A nanobody against a putative pre-16S rRNA nuclease

The binder covers a surface of helix, strand and loop on a putative pre-16S rRNA nuclease from Verrucomicrobiota. Charged side chains dominate this surface, with a tyrosine, a leucine and an isoleucine among them. All structures and outcomes here come from computation, and no affinity has been measured.

Target sequence: MNYLGIDWGEKRIGLAFADEIGIAMPLQAAVAASKKERMRHIAEMITQRRAQELVVGYPLNMDGSIGFKAKEVDVFIEELEKRFRLPIHRVDERLSSHSVEQGLRGQKKKPTRQSGEIDSRAAALILQDFIEERSIRSGL

Starting nanobody: QVQLVESGGGLVRTGGSLRLSCAASGSTSNIKKMKWYRQAPGLQREWIATIYSDGDTNYASSVEGRFTGSRENEETVYLYLNNLEPEDTAVYYCEVIRGSFLDSYWGQGTQVTVSS

Predicted structure:
Amino acid sequence: MNYLGIDWGEKRIGLAFADEIGIAMPLQAAVAASKKERMRHIAEMITQRRAQELVVGYPLNMDGSIGFKAKEVDVFIEELEKRFRLPIHRVDERLSSHSVEQGLRGQKKKPTRQSGEIDSRAAALILQDFIEERSIRSGL
Amino acid sequence: QVQLVESGGGLVRTGGSLRLSCAASGSTSNIKKMKWYRQAPGLQREWIATIYSDGDTNYASSVEGRFTGSRENEETVYLYLNNLEPEDTAVYYCEVIRGSFLDSYWGQGTQVTVSS
Repeated sequence: MNYLGIDWGEKRIGLAFADEIGIAMPLQAAVAASKKERMRHIAEMITQRRAQELVVGYPLNMDGSIGFKAKEVDVFIEELEKRFRLPIHRVDERLSSHSVEQGLRGQKKKPTRQSGEIDSRAAALILQDFIEERSIRSGL
Repeated sequence: QVQLVESGGGLVRTGGSLRLSCAASGSTSNIKKMKWYRQAPGLQREWIATIYSDGDTNYASSVEGRFTGSRENEETVYLYLNNLEPEDTAVYYCEVIRGSFLDSYWGQGTQVTVSS
């Protein structure tokens, strides 16, 4: 199964890929200035990597409610569904490996000139958590 | 588990209006959002509206300005269909998303038919 992992952001979209081996690897982030160009970048990755399912980070509030960020991600997900017609899985970011790693490092603010490398590493952690959770539920 | 029942569909003339209702029952605690979809004959299912538990709404561009979603209570939402056109003819489905794992449940749909 080929998966594309996605960490959506308003300006940068982190991307990751995993195949049947089940190891999530970061890809070049979609950092073009326009939403249209960022979506085109995602389309190119789906085609190039033969992605079969999409895995998207879902930023619930810590109390489990849907806040402003999760609603923005929903708008993005509805566009993905309309455009690609692929299965889309949401990963709760509150308890993800990415969230724990950021907390342990004490990271507060990102530099404004990052190329999206951090965002794609986040997408890889999100995708890896999904793959491992799916393996556990299926019995291996 | 959650059971969803859509109702309020029917036959209406072009320019008419309908109110659809979606009622959730069973294990309905912790509902996050309720969504409306439609599927016309020979077409793929189309998302049309989302009603969040806090009352916020969002609409597909194809229906914005004509359709209005509202929340009656924690388990029940409405969709008001105004200025209906023949291309609005479809089965209308409700989806509820609830719980910590964002589990999804679907109704069996209600038919809307718009005659010219």

Residues are numbered sequentially along each chain, not by an antibody scheme. Every mutation is in the binder, and each variant is compared with its parent, the best design so far.

F101W enlarges Phe101 in CDR3, which grazes the target's Arg137. Is this variant predicted to bind less or more avidly than the parent?

Result: Less avidly. Trp101 rests against the target's Glu133, but a bulky ring may be a poor match for such charged surroundings. The parent stays.

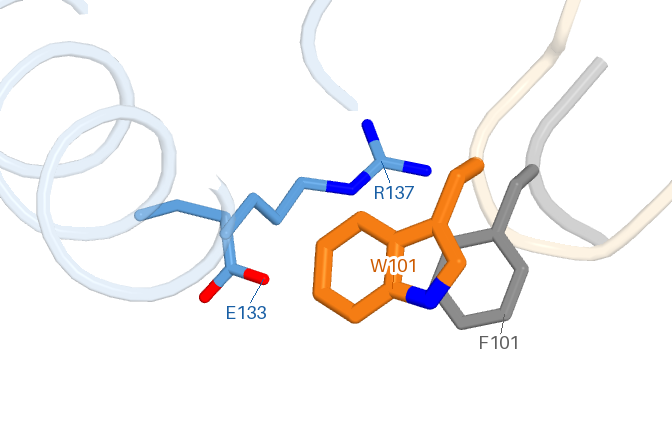
F101W beside the target's Glu133 and Arg137, with the old side chain gray, the new one orange and target residues blue. These views use one predicted model apiece and draw its polar contacts as dashes; the text follows the consensus of the predictions, so the two can differ.

D54P replaces Asp54 in CDR2, which forms a salt bridge with the target's Lys71. Could it weaken the predicted interaction?

Result: Yes, greatly, and no reliable binding geometry emerges. Proline cannot pair with the lysine, and its constrained backbone may also distort the loop. The mutation is dropped.

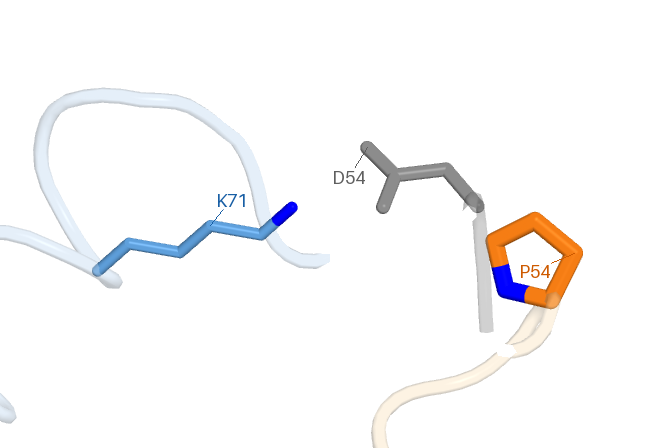
D54P with the target's Lys71.

F101R puts a positive charge in place of Phe101, the ring that brushes the target's Arg137. Is the variant a weaker or stronger partner in the model?

Result: Stronger, it appears, and it becomes the parent. Arg101 lies near the like-charged Arg137, so its contacts do not explain the gain. A flexible cation may be favored by the target's nearby Glu133.

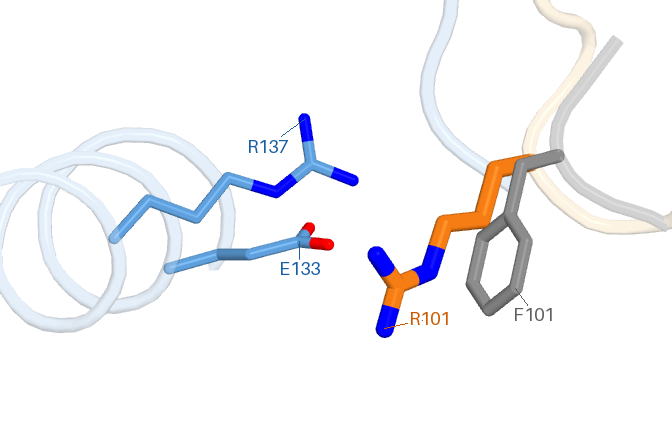
F101R with the target's Glu133 and Arg137.

S100R lengthens Ser100, a CDR3 residue with no lasting hold on the target. Is any binding penalty expected?

Result: None, and no bonus either. Arg100 only skims the target's Asp92 and Arg94, probably too lightly to matter. The parent keeps its serine.

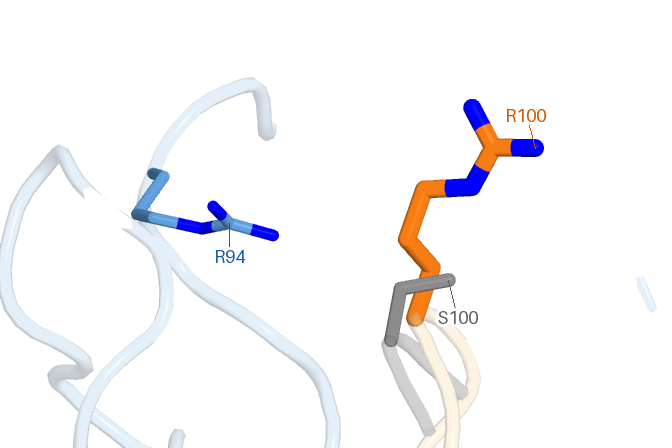
S100R with the target's Arg94.

Y52F removes the hydroxyl from Tyr52 in CDR2, which lies against the target's Ile66, Lys71 and Asp74 and hydrogen-bonds to that aspartate. Is predicted binding lower or higher?

Result: Much lower, and the complex cannot be modelled with confidence. Since phenylalanine keeps the ring, the hydroxyl's bond to Asp74 is probably what is missed. Tyr52 is retained.

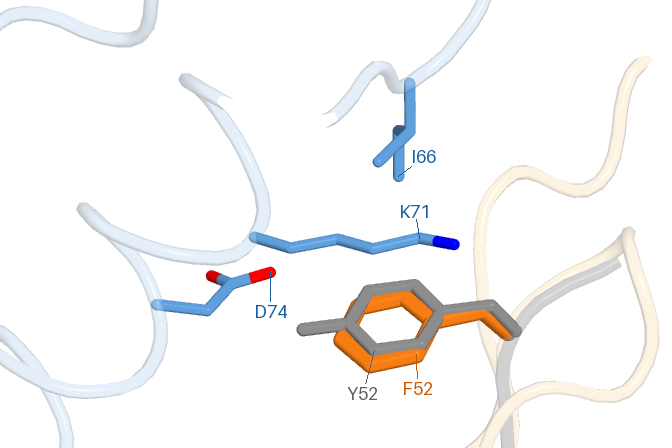
Y52F with the target's Ile66, Lys71 and Asp74.

K35Y replaces Lys35 in CDR1, which makes a salt bridge with the target's Glu78 while sitting near its like-charged Arg90. Should the variant bind less or more avidly?

Result: Far less avidly, by prediction, with no dependable placement on the target. Losing the charge that pairs with Glu78 seems to outweigh any relief from Arg90. The lysine stays.

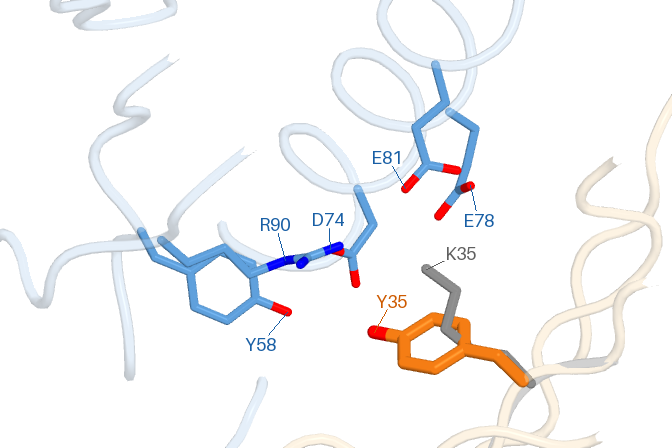
K35Y laid onto the parent's pose, with the target's Tyr58, Asp74, Glu78, Glu81 and Arg90.

L102R changes Leu102 in CDR3, which nestles against the target's Tyr58 and Arg90. Could this weaken the modelled interaction?

Result: Yes, severely, leaving the binder's position uncertain. Arginine would replace a compact hydrophobic contact with a positive charge beside Arg90, a likely source of repulsion. The parent is unchanged.

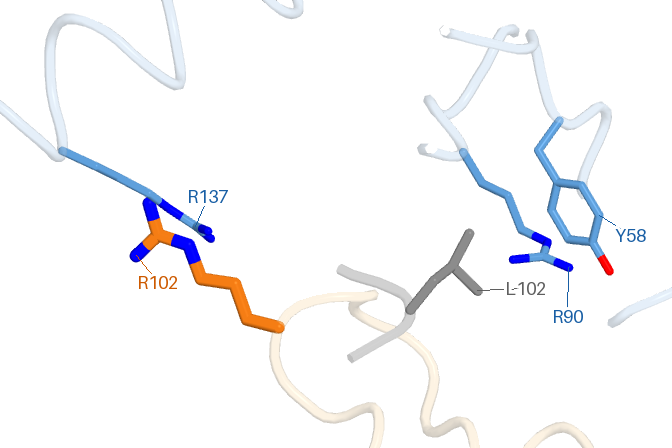
L102R laid onto the parent's pose, with the target's Tyr58, Arg90 and Arg137.

K33L replaces Lys33 in CDR1. On the target, this lysine hydrogen-bonds to Tyr58, touches Ile66, forms a salt bridge with Asp74 and lies near Arg90. Is the variant a weaker or stronger predicted partner?

Result: Stronger, it appears, and K33L joins F101R in the parent. Leu33 keeps only the Ile66 contact. Elsewhere, the binder's Lys35 gains a salt bridge with the target's Glu81, and its Trp47 and Thr50 gain hydrogen bonds to the target's Glu78. Leucine plausibly suits the isoleucine and removes repulsion from Arg90, letting neighboring residues settle into better positions.

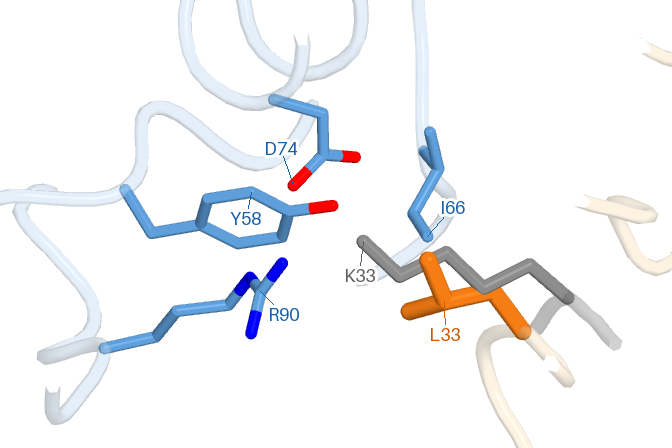
K33L with the target's Tyr58, Ile66, Asp74 and Arg90.

D56S takes the charge from Asp56 in CDR2, another salt-bridge partner of the target's Lys71. Does the model show a binding penalty?

Result: None, but no benefit. Ser56 hydrogen-bonds to Lys71, and the binder's Gln44 picks up a hydrogen bond to the target's Arg85. A neutral polar group seems sufficient while Asp54 remains. The mutation is not kept.

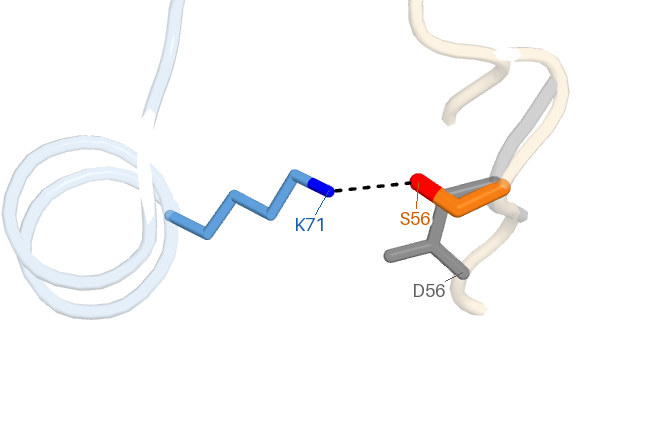
D56S with the target's Lys71.

D54Y puts an aromatic ring in place of Asp54, which is paired with the target's Lys71. Is computed binding lower or higher?

Result: Lower. Tyr54 finds no consistent contact, and the bond from the binder's Trp47 to the target's Glu78 disappears. Together with the proline variant, this suggests that the salt bridge matters more at position 54 than at 56. Asp54 stays.

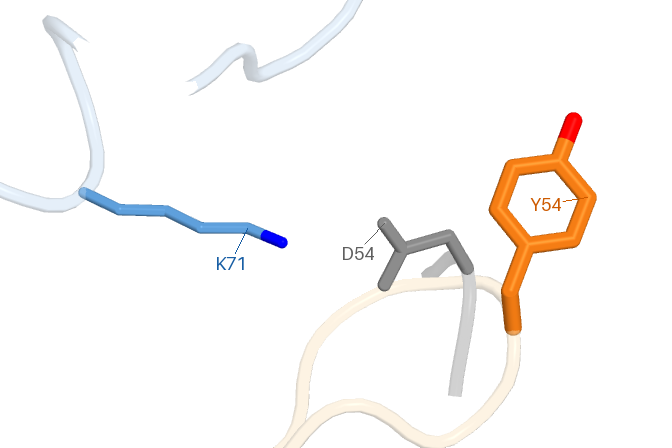
D54Y with the target's Lys71.

N58Y enlarges the binder's Asn58, a CDR2 residue that makes no regular contact with the target. Is the variant expected to bind less or more avidly?

Result: About equally. The new tyrosine just reaches the target's Lys71, and the binder's Trp47 loses its bond to the target's Glu78. The position looks peripheral, and the parent stands.

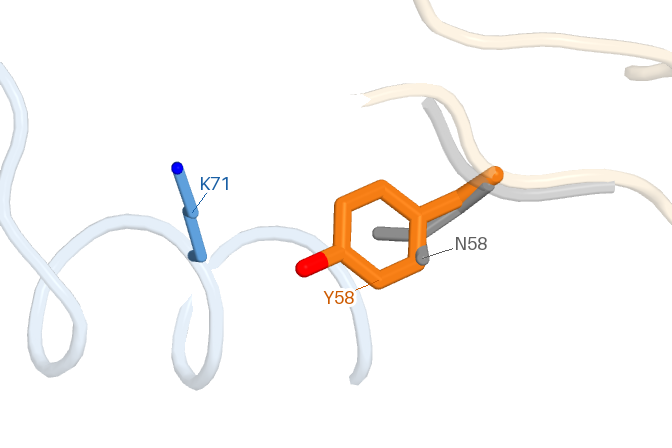
N58Y with the target's Lys71.

K32L replaces Lys32 in CDR1, which touches the target's Ile66 and hydrogen-bonds to the backbone of its Gly64. Could predicted binding weaken?

Result: Unlikely; it should stay similar. Leu32 still touches Ile66, though the Gly64 bond goes, as does the one between the binder's Trp47 and the target's Glu78. An aliphatic chain against the isoleucine may be enough here. The parent keeps Lys32.

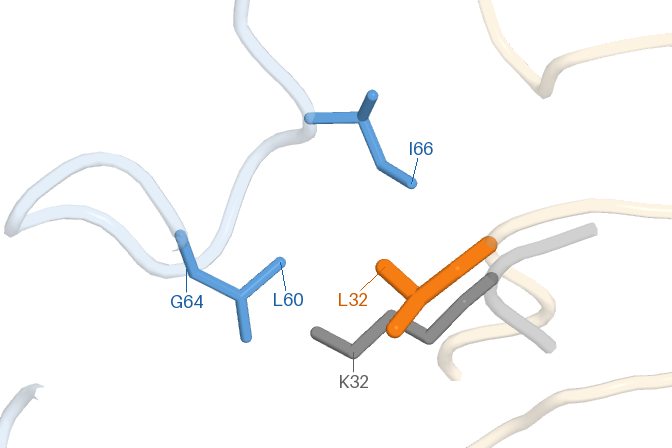
K32L with the target's Leu60, Gly64 and Ile66.

K35Q puts a neutral amide in place of Lys35, which now bridges the target's Glu78 and Glu81 near its Arg90. Is the variant a weaker or stronger partner in the model?

Result: Much weaker, it appears. Gln35 makes only glancing contact with Glu78 and Arg90, and the binder shifts. Its Thr50 loses the bond to Glu78, while its Glu95 is no longer near the like-charged Glu81. With both tyrosine and glutamine faring badly, positive charge looks necessary here, and Lys35 remains.

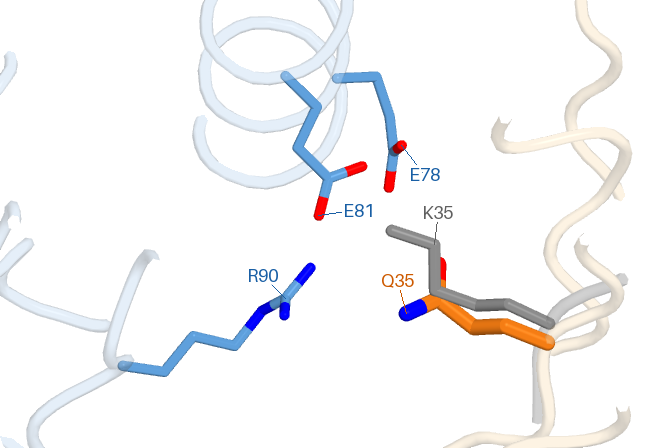
K35Q with the target's Glu78, Glu81 and Arg90.

Y52I puts a branched aliphatic chain in place of Tyr52, which contacts the target's Ile66 and Lys71 and bonds to its Asp74. Is any binding penalty predicted?

Result: Yes, a large one. Ile52 still meets Ile66 and Lys71 but has no contact with Asp74. As with phenylalanine, hydrophobic contact seems unable to replace the hydrogen bond. The mutation is set aside.

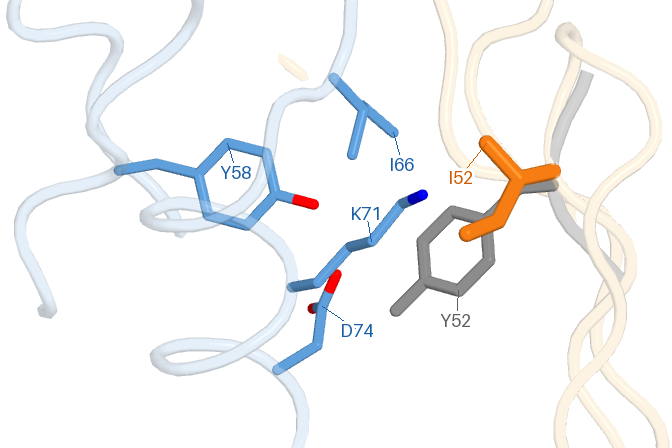
Y52I with the target's Tyr58, Ile66, Lys71 and Asp74.

K32W installs a large ring at Lys32, which bonds to the target's Gly64 backbone and leans on its Ile66. Is modelled binding lower or higher?

Result: Far lower, even though Trp32 presses against the target's Gly64, Ser65 and Ile66. Leucine also gives up the backbone bond and is tolerated, so the likelier problem is bulk crowding this loop. The parent stays.

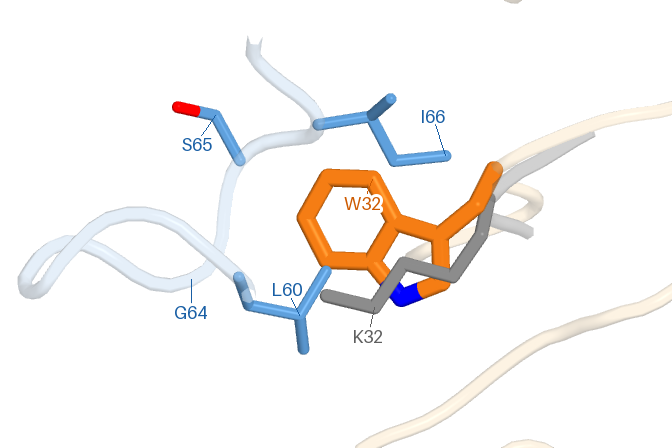
K32W with the target's Leu60, Gly64, Ser65 and Ile66.

D56E lengthens Asp56, a charge partner of the target's Lys71, by a methylene group. Is the variant predicted to bind less or more avidly?

Result: Equally avidly, or nearly so. Glu56 keeps the salt bridge and also lies along Lys71. Like the serine variant, it suggests that this position accepts a range of polar side chains. It is not carried forward.

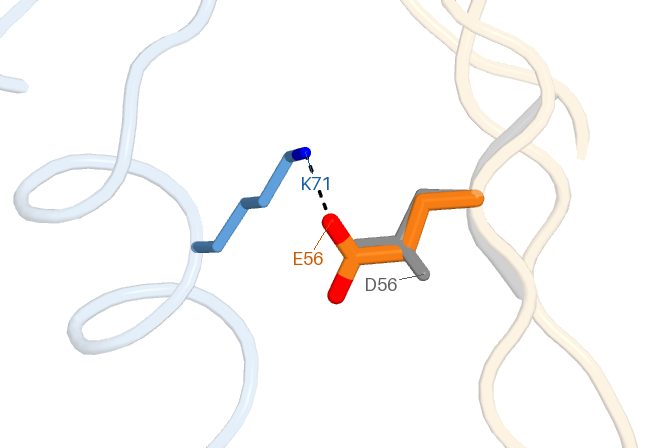
D56E with the target's Lys71.

R101K exchanges one cation for another. In the current parent, Arg101 forms a salt bridge with the target's Glu133 and touches both it and the like-charged Arg137. Could the exchange weaken predicted binding?

Result: Unlikely; it should hold about level. Lys101 keeps the Glu133 contact and salt bridge without approaching Arg137, and the binder's Gln44 gains a hydrogen bond to the target's Arg85. Both cations can pair with Glu133 and neither phenylalanine nor tryptophan can, so charge probably sets the preference. Arg101 stays.

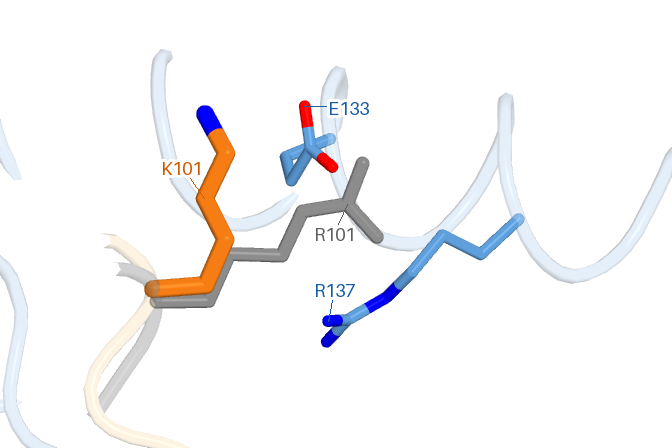
R101K with the target's Glu133 and Arg137.

Y52L substitutes leucine for Tyr52, which sits against the target's Ile66 and Lys71 and hydrogen-bonds to its Asp74. Is the variant expected to be a weaker or stronger partner?

Result: Much weaker, it appears, with no trustworthy arrangement of the complex. Phenylalanine, isoleucine and leucine all lack the hydroxyl, which again points to the bond with Asp74. The tyrosine is kept.

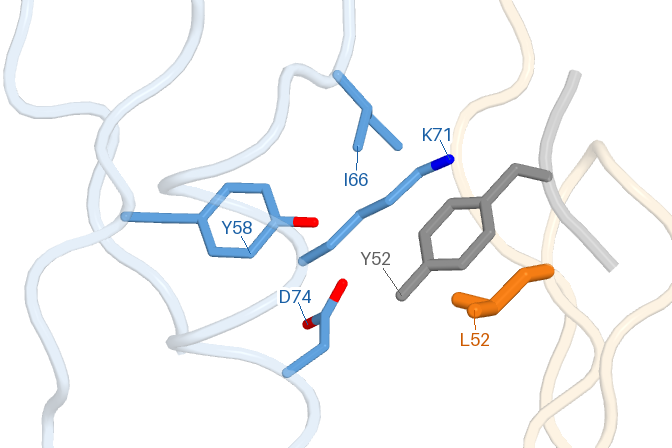
Y52L with the target's Tyr58, Ile66, Lys71 and Asp74.

The best design overall is K33L/F101R. It is predicted to bind far better than the starting nanobody, and its interface is modelled with confidence.

Final nanobody: QVQLVESGGGLVRTGGSLRLSCAASGSTSNIKLMKWYRQAPGLQREWIATIYSDGDTNYASSVEGRFTGSRENEETVYLYLNNLEPEDTAVYYCEVIRGSRLDSYWGQGTQVTVSS

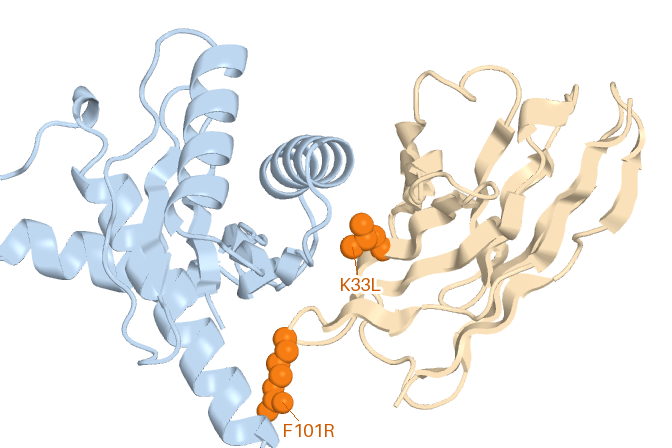
The final complex, with the target pale blue, the binder pale orange and the side chains that differ from the start as orange spheres.

The predictions favor a binder that meets the target's helices with well-placed polar groups. Tyr52 offers a hydroxyl to the target's Asp74, Lys35 pairs with its Glu78 and Glu81, and Asp54 pairs with its Lys71. At the binder's position 101, arginine or lysine suits the target's Glu133. Aliphatic side chains are favored for the more hydrophobic contacts, with Leu33 against the target's Ile66 and Leu102 against its Tyr58, Leu60, Arg90 and Asp92.

The binder's positions 56, 58 and 100 tolerate the changes tried without predicted gain, as does position 32 with leucine. The predictions argue against tryptophan at 32 or 101, against losing the hydroxyl at 52 or the charges at 35 and 54, and against a positive charge at 33 or 102, both close to the target's Arg90.